# Side-chain swaps in an antibody Fv against an acyl carrier protein

Target, an acyl carrier protein from Bacteroidota: MEKQELIAKINEVLAEEFEVEIEDITPEANIKSTLMLDSLSLVDMVALIESEFGVKIKGTEVSSILTFEALYDFIYERLA

Starting Fv, heavy and light variable domains: VH: QVQLVQSGAEVKKPGASVKVSCKASGYTFTDDYFHWVRQAPGQGLEYMGWIELSDGDTNYAQKFQGRVTMTRDTSISTVYMEVRRLRSDDTAVYYCATVVELELVWGQGTLVTVSS VL: DIVMTQSPSSLSASVGDRVTITCRASQNVRHSLHWYQHEPGKAPKLLIYAASNLAGGVTSRFSGSGSGTDFTLTISTLQPEDFATYYCLQVSVSSRTFGGGTKVDIK

Co-folded model of the target and the binder:
């Protein structure tokens, strides 16, 4: 899957699940504030990414994934 | 390692207010959240709300809307939770909490006793 | 706020028993329900996130199921370290609500 195609799919899945406008999901935007997640609900995104893309995000990894660009890169690097 | 240290126990009369502090150490304050939870004697956990450290934004559980105020002082790595118009059923241990690497880190608790 | 009804409030069981704990939400919370284990004097430990996902480092004796309004935590073969109080937590809306808790005691 091409990276731009993956990014479009990620944004679609996130916008639908968290009921936000897809236009608000930009590479530099902060994930938690954009998706209205707090630290107790961040696991919802983790579960969604695993379910949709088969990519597991460990607790030790989540702290470095602050922006959507970081999320895109993380997922892309782990797809075969 | 992250530690959360809370202020000491308090005894209050009905109608008074209480303000509990929670100081974090071993933790870099960034765009993260601190949660407050209480446990009344013989009862389960009750979620009260959160404060976001970066901008001070808050979200309170509906039961506590209008009676609870959460604030922070990032210069001393401290969050505060105040409950006003205390009632006897506000007697509980109050805990602050944060999440590190998807795991909950919990303060030692602050007993607030409301009695006439 | 969403009301979470957790049952039973307590149970007595022996090592090796299969234990089932339920939570019912007053509204549809999709999959946004998490299970915590709480031992007195310790922070609650995440067991299951998003209804059915086993948290890192958690033994596979724990499993979760359900969606929408009805959710179940199962301990397949109870061990001595599993005697604790268990809570569900919903996080799908602006408020967060714990269930009332289930204390699992040794028989």
């Amino acid at each position: 899957m091409e990276k731009q195609e993956l990014i479009a799919k990620i944004n679609e899945v996130l916008a639908e699940e968290f009921e936000v406008e897809i236009e608000d999901i930009t590479p530099e935007a902060n994930i938690k504030s954009t998706l209205m997640l707090d630290s107790l609900s961040l696991v919802d995104m983790v579960a969604l990414i695993e379910s949709e893309f088969g990519v597991k995000i460990k607790g030790t990894e989540v702290s470095s994934i602050l922006t959507f660009e970081a999320l895109y890169d993380f997922i892309y690097e782990r797809l075969a | 390692q992250v530690q959360l240290v809370q202020s000491g126990a308090e005894v209050k009369k009905p109608g008074a207010s209480v303000k509990v502090s929670c100081k974090a150490s071993g933790y870099t304050f960034t765009d993260d959240y601190f949660h407050w939870v209480r446990q009344a004697p013989g009862q389960g956990l009750e979620y009260m709300g959160w404060i976001e450290l970066s901008d001070g934004d808050t979200n309170y559980a509906q039961k506590f809307q209008g009676r609870v105020t959460m604030t922070r002082d990032t210069s001393i790595s401290t969050v505060y939770m105040e409950v006003r118009r205390l009632r006897s059923d506000d007697t509980a241990v109050y805990y602050c909490a944060t999440v590190v690497e998807l795991e909950l880190v919990w303060g030692q608790g602050t007993l607030v006793t409301v009695s006439s | 706020d969403i009301v979470m009804t957790q049952s039973p409030s307590s149970l007595s069981a022996s090592v090796g028993d299969r234990v089932t704990i339920t939570c019912r939400a007053s509204q549809n919370v999709r999959h946004s329900l998490h299970w915590y284990q709480h031992e007195p004097g310790k922070a609650p430990k995440l067991l299951i996130y998003a209804a059915s996902n086993l948290a890192g480092g958690v033994t596979s004796r724990f499993s979760g199921s359900g969606s929408g309004t009805d959710f179940t935590l199962t301990i397949s073969t109870l061990q001595p370290e599993d005697f604790a109080t268990y809570y569900c937590l919903q996080v799908s809306v602006s408020s967060r609500t714990f269930g009332g808790g289930t204390k699992v005691d040794i028989k």

The site centered on the target's Asp38–Leu40 loop and the following helix, which carries Val43, Asp44 and Ala47. Target Glu17 and Glu19 lay to one side, Gly59 and Thr60 to another. Numbering runs sequentially along each chain, not by an antibody scheme. All structures and binding changes described here are a model's predictions, not experimental observations.

## Variant 1

Heavy-chain aspartate 31, which grazed target Lys32, was changed to histidine, and heavy-chain histidine 35, which rested against target Asp38 and Leu40, to arginine. The calculation strongly disfavored the pair, and the starting design was kept. No reliable binding geometry emerged. Arginine may have been too long for position 35, but the swaps were not separated.

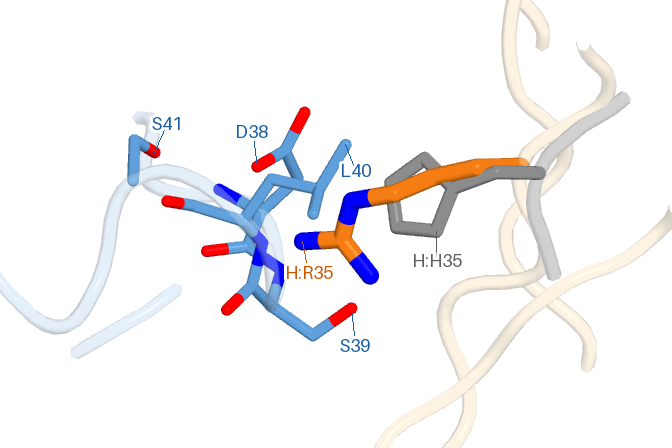
Heavy-chain histidine 35 to arginine near target Asp38 and Leu40, overlaid on the earlier design's pose, with the old side chain gray, the new one orange and target residues blue. Only one of the repeated predictions is pictured each time, with dashes for its possible hydrogen bonds; a bond that most other predictions lack is treated as absent in the text.

## Variant 2

Heavy-chain tyrosine 33 and glutamate 101 both went to glycine, and light-chain arginine 96 to methionine. Tyr33 had touched target Asp38, Glu101 had lain against target Gly59 and Thr60, and Arg96 had formed a salt bridge with Asp38. Computed binding went down, and the swaps were dropped. The complex could not be modelled confidently, perhaps because so much contacting surface was removed at once.

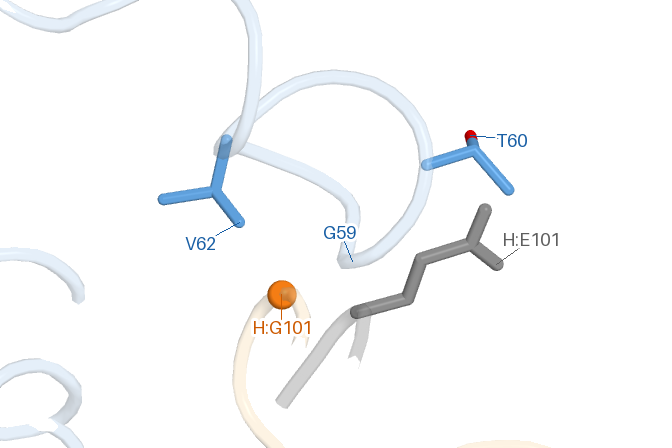
Heavy-chain glutamate 101 to glycine near target Gly59 and Thr60, overlaid on the earlier design's pose.

## Variant 3

Heavy-chain valine 99, seated against target Ser39 and Leu40, became tyrosine. This was predicted to weaken binding, so valine stayed. The variant's placement was uncertain, but an aromatic ring may suit this spot less well than a compact side chain.

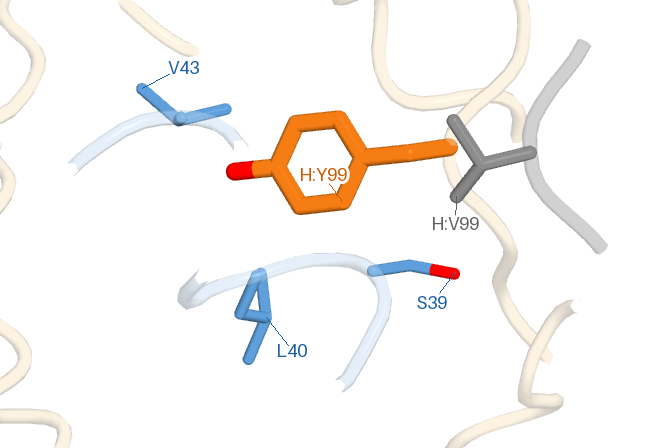
Heavy-chain valine 99 to tyrosine, with target Ser39, Leu40 and Val43.

## Variant 4

Two heavy-chain swaps came together: histidine 35 to tryptophan, beside target Asp38 and Leu40, and glutamate 101 to histidine, beside target Gly59 and Thr60. The variant was predicted to bind worse and was set aside. It gave no dependable structure. Crowding at position 35 would fit both this result and variant 1, though each included another swap.

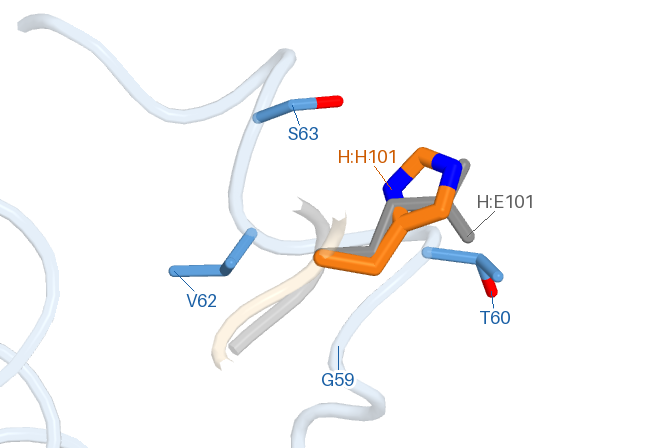
Heavy-chain glutamate 101 to histidine, with target Gly59, Thr60 and Val62.

## Variant 5

Light-chain alanine 50, in CDR-L2, only brushed target Asp44 and Ala47 and was changed to proline. The calculation favored the swap, making this the best design so far. Proline sat more firmly against both residues. Elsewhere, light-chain His31 gained hydrogen bonds to target Glu17, while light-chain Ser32 lost its bond to target Asp44. The benefit may have come from a small shift of the interface as much as from the ring itself.

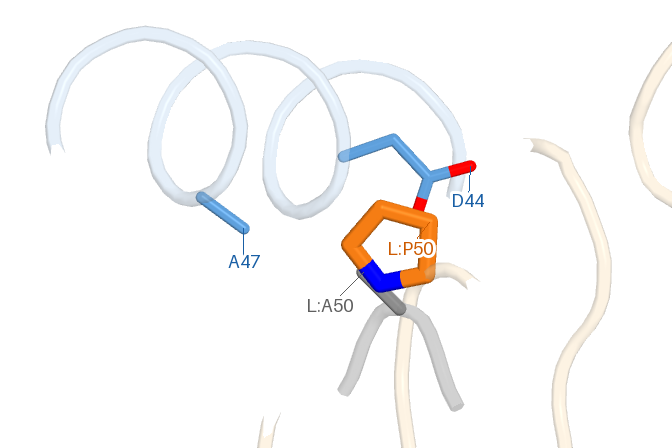
Light-chain alanine 50 to proline, with target Asp44 and Ala47.

## Variant 6

Heavy-chain tyrosine 33 was changed to asparagine. The tyrosine had lain against target Asp38 and Ser39 and hydrogen-bonded to the backbone of target Leu37. Computed binding was essentially unchanged, and tyrosine was retained. Asparagine made its own hydrogen bond to target Asp38, while heavy-chain Trp50 lost one to that residue. Gains and losses apparently balanced.

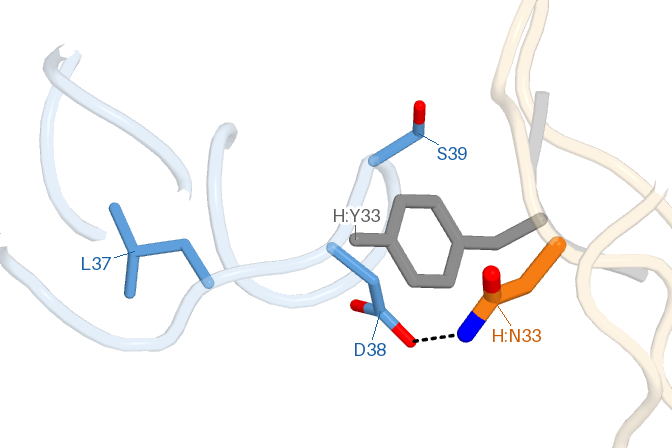
Heavy-chain tyrosine 33 to asparagine, with target Leu37, Asp38 and Ser39.

## Variant 7

Heavy-chain tyrosine 33, on the target's Leu37–Ser39 stretch, became lysine. In the light chain, arginine 30 went to lysine and histidine 34 to serine. Arg30 had bridged to target Glu19 and bonded to the Glu16 backbone, while His34 had touched target Leu40 and bonded to Asp44. The set was predicted to weaken binding greatly and was discarded. With no trustworthy structure, the loss could not be traced to any one swap.

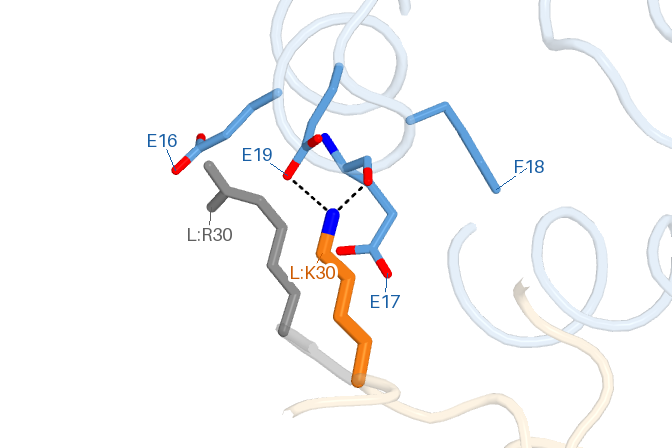
Light-chain arginine 30 to lysine, with target Glu16, Glu17, Phe18 and Glu19.

## Variant 8

Heavy-chain aspartate 32, by now without steady target contact, was changed to asparagine, and light-chain arginine 96, salt-bridged to target Asp38, to histidine. Computed binding went up, and both swaps entered the best design so far. His96 hydrogen-bonded to target Asp38, Asn32 grazed target Ser39, and heavy-chain Val99 regained contact with target Leu40. A hydrogen bond apparently sufficed in place of the salt bridge, and removing a negative charge near an acidic surface may have helped. Neither swap was tested alone.

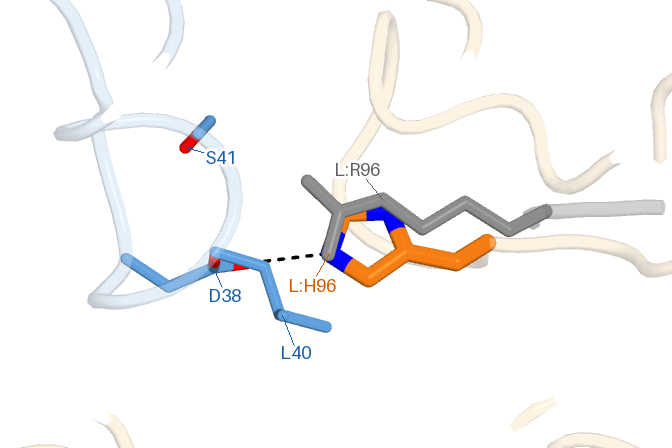
Light-chain arginine 96 to histidine, with target Asp38, Leu40 and Ser41.

## Variant 9

Heavy-chain tyrosine 33 went to valine, light-chain histidine 31 to glycine and light-chain serine 32 to isoleucine. Tyr33 had engaged target Leu37 through Ser39, His31 had hydrogen-bonded to target Glu17, and Ser32 had brushed target Glu17 and Asp44. The variant was predicted to bind worse and was not kept. Ile32 reached target Phe18 and Asp44, but Val33 and Gly31 made no lasting contact, and heavy-chain His35 lost its hold on target Asp38 and Ser39. These losses probably outweighed the new contacts, including hydrogen bonds from light-chain Asn28 and Arg30.

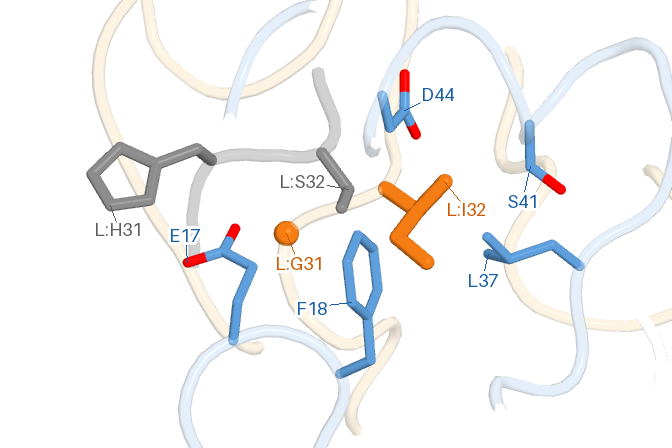
Light-chain serine 32 to isoleucine and histidine 31 to glycine, with target Glu17, Phe18 and Asp44.

## Variant 10

Heavy-chain leucine 104 became valine and light-chain leucine 89 became tyrosine; both had only skimmed target Leu40. Light-chain proline 50, against target Asp44 and Ala47, became methionine. The calculation disfavored the combination, which was dropped. Met50 extended to target Glu17 and Leu48, and Tyr89 met target Leu40, while Val104 stayed marginal. However, light-chain His34 left target Leu40 and heavy-chain Trp50 lost its bond to target Asp38. The added bulk may have displaced existing contacts.

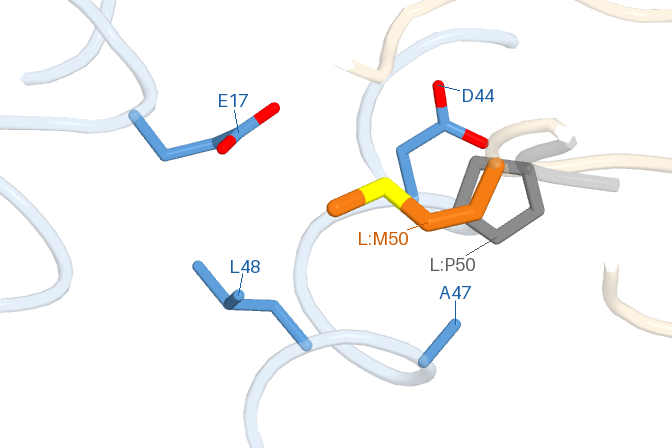
Light-chain proline 50 to methionine, with target Glu17, Asp44, Ala47 and Leu48.

## Variant 11

Heavy-chain valine 99 to tyrosine, beside target Ser39 and Leu40, was paired with light-chain tyrosine 49 to lysine. Tyr49, a framework residue, had covered target Val43 and Ala47. Computed binding fell sharply, so neither swap was kept. Tyr99 now reached target Val43, heavy-chain Leu102 lost that contact, and Lys49 touched Val43 but not Ala47. The ring may have competed with Leu102 for space, consistent with variant 3, and lysine put a charge beside a nonpolar patch.

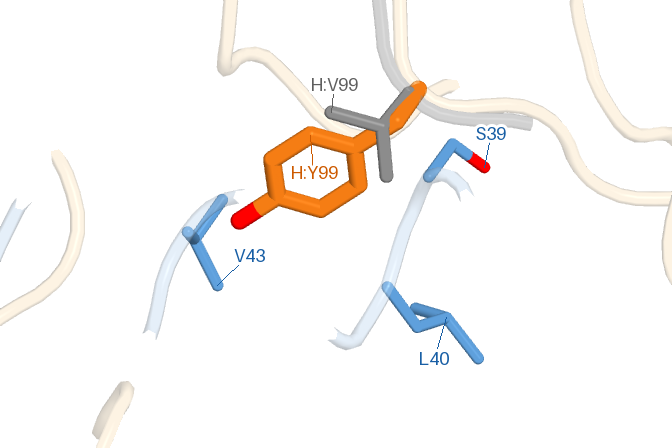
Heavy-chain valine 99 to tyrosine, with target Ser39, Leu40 and Val43.

## Variant 12

Heavy-chain tyrosine 33, which touched target Asp38 and hydrogen-bonded to target Leu37 and Ser39, was changed to arginine. The swap was predicted to weaken binding severely and was rejected. Arginine did form a salt bridge with target Asp38, but the bonds to Leu37 and Ser39 vanished, and heavy-chain His35 and Trp50 both lost contacts with Asp38. One charge pair was apparently a poor trade for this network.

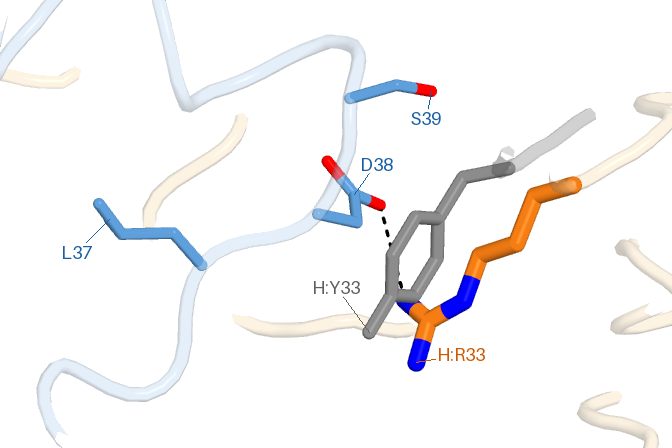
Heavy-chain tyrosine 33 to arginine, with target Leu37, Asp38 and Ser39.

## Variant 13

Heavy-chain glutamate 101, lying against target Gly59 and Thr60, became glutamine. Computed binding hardly moved, and glutamate remained. Glutamine made the same contacts, suggesting that shape mattered more than charge here.

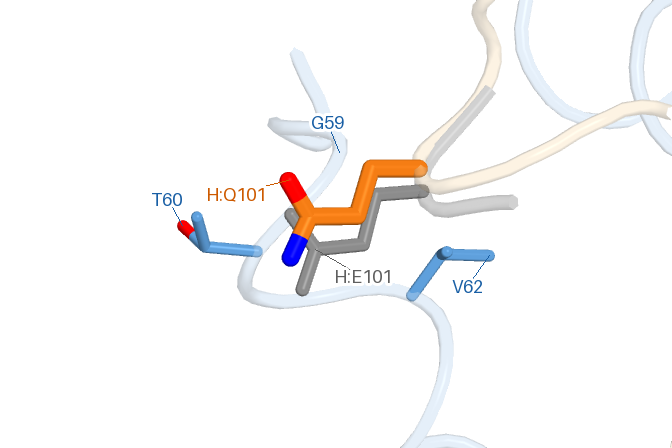
Heavy-chain glutamate 101 to glutamine, with target Gly59, Thr60 and Val62.

## Variant 14

Heavy-chain serine 54, which had no regular target contact, went to glycine, and heavy-chain leucine 104, at the edge of target Leu40, to alanine. Light-chain proline 50, against target Asp44 and Ala47, returned to alanine. The variant was predicted to bind better and became the best design so far. Gly54 and Ala104 made no steady contact, Ala50 touched only target Asp44, and light-chain His34 drew away from target Leu40. The contacts do not explain the gain, though proline was evidently dispensable in this setting.

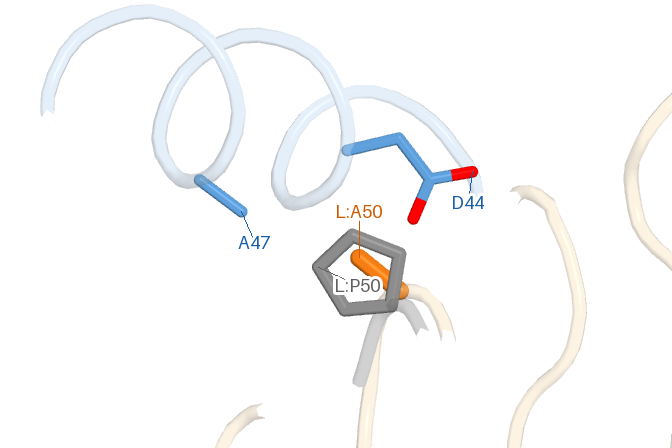
Light-chain proline 50 to alanine, with target Asp44 and Ala47.

## Variant 15

Heavy-chain tyrosine 33, touching target Asp38 and bonded through its backbone to target Ser39, was changed to asparagine. Heavy-chain alanine 104, clear of the target, was changed to glutamine. The pair was predicted to strengthen binding, and both joined the best design so far.

Asn33 kept the backbone bond and added one to the backbone of target Ser39, while Gln104 reached target Leu40. Heavy-chain Leu102 picked up target Leu42, and light-chain His34 exchanged its bond to target Asp44 for one to the Leu40 backbone. A closer fit around the loop is a plausible cause. Since asparagine alone made little difference in variant 6, the gain may have depended on Gln104 or on the intervening swaps.

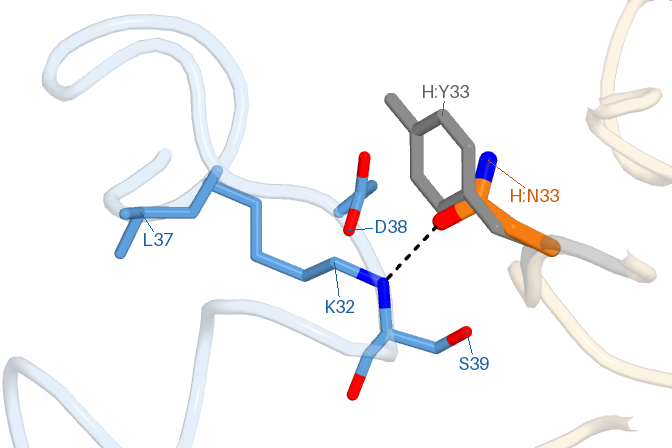
Heavy-chain tyrosine 33 to asparagine, with target Leu37, Asp38 and Ser39.

## Variant 16

Heavy-chain asparagine 33, bonded to target Ser39, became arginine, and heavy-chain tryptophan 50, just touching target Asp38, became histidine. Light-chain asparagine 53, at the fringe of target Ala47, became leucine. The calculation heavily disfavored this variant, and it was abandoned. Its binding geometry remained unresolved. Arg33 is the likeliest cause, given its effect alone in variant 12.

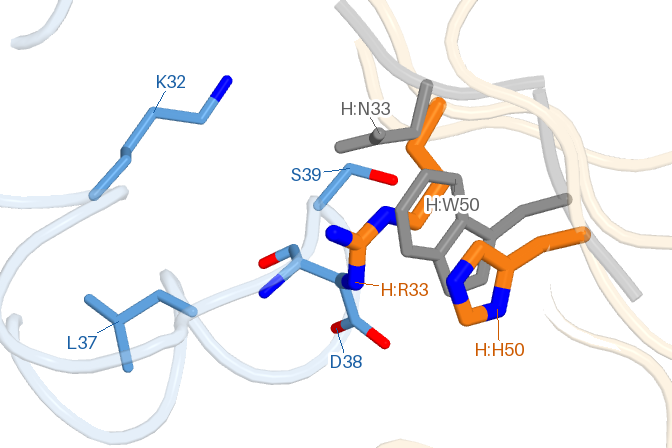
Heavy-chain asparagine 33 to arginine and tryptophan 50 to histidine, with target Leu37, Asp38 and Ser39.

## Variant 17

The light chain received three swaps: serine 32 to histidine, histidine 34 to tyrosine and valine 91 to phenylalanine. The old residues had, respectively, bonded to target Asp44, bonded to the target's Leu40 backbone and touched target Ser41. Computed binding dropped steeply, and the swaps were not adopted. Both hydrogen bonds survived, His32 reached target Glu17 and Phe18, and Tyr34 and Phe91 pressed against target Leu40, although heavy-chain Leu102 lost target Leu42. The contacts hardly explain so large a fall, but the bigger rings may have crowded the site.

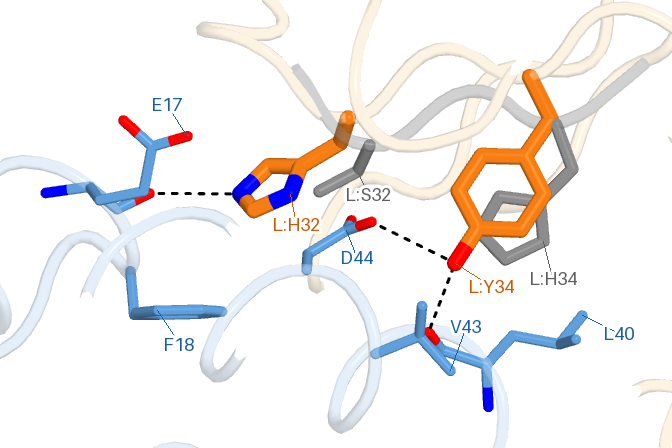
Light-chain serine 32 to histidine and histidine 34 to tyrosine, with target Glu17, Phe18, Leu40 and Asp44.

## Variant 18

Heavy-chain asparagine 33, engaged with target Asp38 and Ser39, went to alanine. In the light chain, asparagine 53 went to alanine and leucine 89 to isoleucine; they had grazed target Ala47 and Leu40, respectively. The variant was predicted to bind worse and was not carried forward. Ala33 only skimmed target Ser39, and the other two made no steady contact. Heavy-chain His35 lost target Asp38, and heavy-chain Val99 and Gln104 lost target Leu40, suggesting a looser grip on the whole loop.

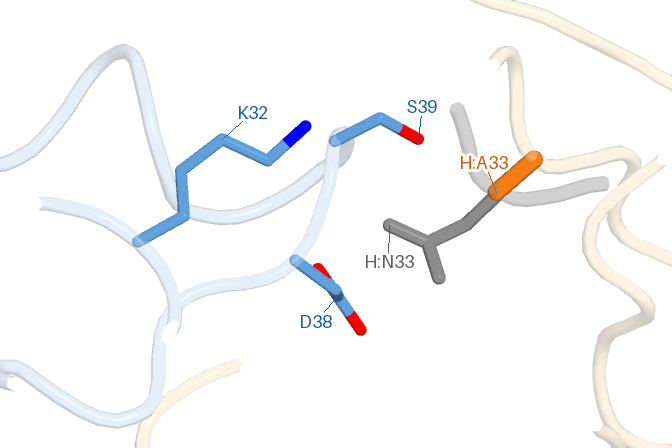
Heavy-chain asparagine 33 to alanine, with target Asp38 and Ser39.

## The resulting design

The best design overall was variant 15: VH: QVQLVQSGAEVKKPGASVKVSCKASGYTFTDNNFHWVRQAPGQGLEYMGWIELGDGDTNYAQKFQGRVTMTRDTSISTVYMEVRRLRSDDTAVYYCATVVELEQVWGQGTLVTVSS VL: DIVMTQSPSSLSASVGDRVTITCRASQNVRHSLHWYQHEPGKAPKLLIYAASNLAGGVTSRFSGSGSGTDFTLTISTLQPEDFATYYCLQVSVSSHTFGGGTKVDIK

It differed from the start by heavy-chain Asn32, Asn33, Gly54 and Gln104 and light-chain His96. It was predicted to bind far better than the starting design, with a confidently modelled interface.

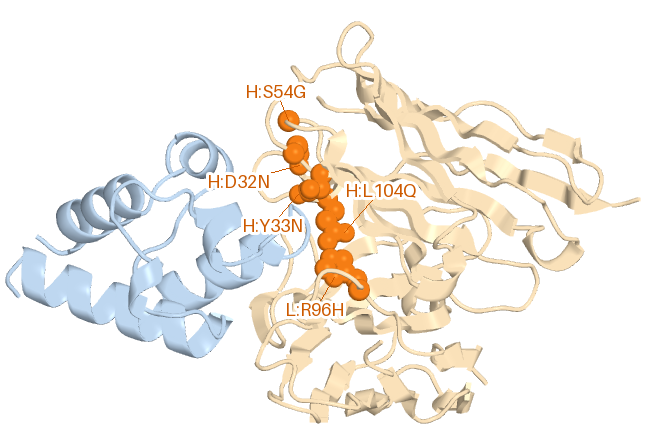
The whole final complex, with the target pale blue, the binder pale orange and side chains that differ from the start as orange spheres.

## What this target wants from a binder

The predictions favored neutral hydrogen-bonding side chains around target Asp38 and Ser39: asparagine or tyrosine at heavy-chain 33, and histidine at heavy-chain 35 and light-chain 96. Around target Leu40, they favored compact heavy-chain Val99, joined by heavy-chain Gln104 and a backbone hydrogen bond from light-chain His34.

The target's nonpolar patch around Val43 was covered by heavy-chain Leu102, which was never varied, and light-chain Tyr49. Light-chain Arg30, His31 and Ser32 supplied hydrogen bonds to target Glu17 and Asp44. Against target Gly59 and Thr60, heavy-chain 101 accepted glutamate or glutamine.

The clearest swaps to avoid, each disfavored alone, were arginine at heavy-chain 33 and tyrosine at heavy-chain 99. Combined swaps also argued, less directly, against glycine, alanine, valine or lysine at heavy-chain 33, larger residues at heavy-chain 35, and added aromatic bulk around target Leu40. Although this surface is acidic, the predictions favored a close fit to its loop over extra positive charge or extra contact.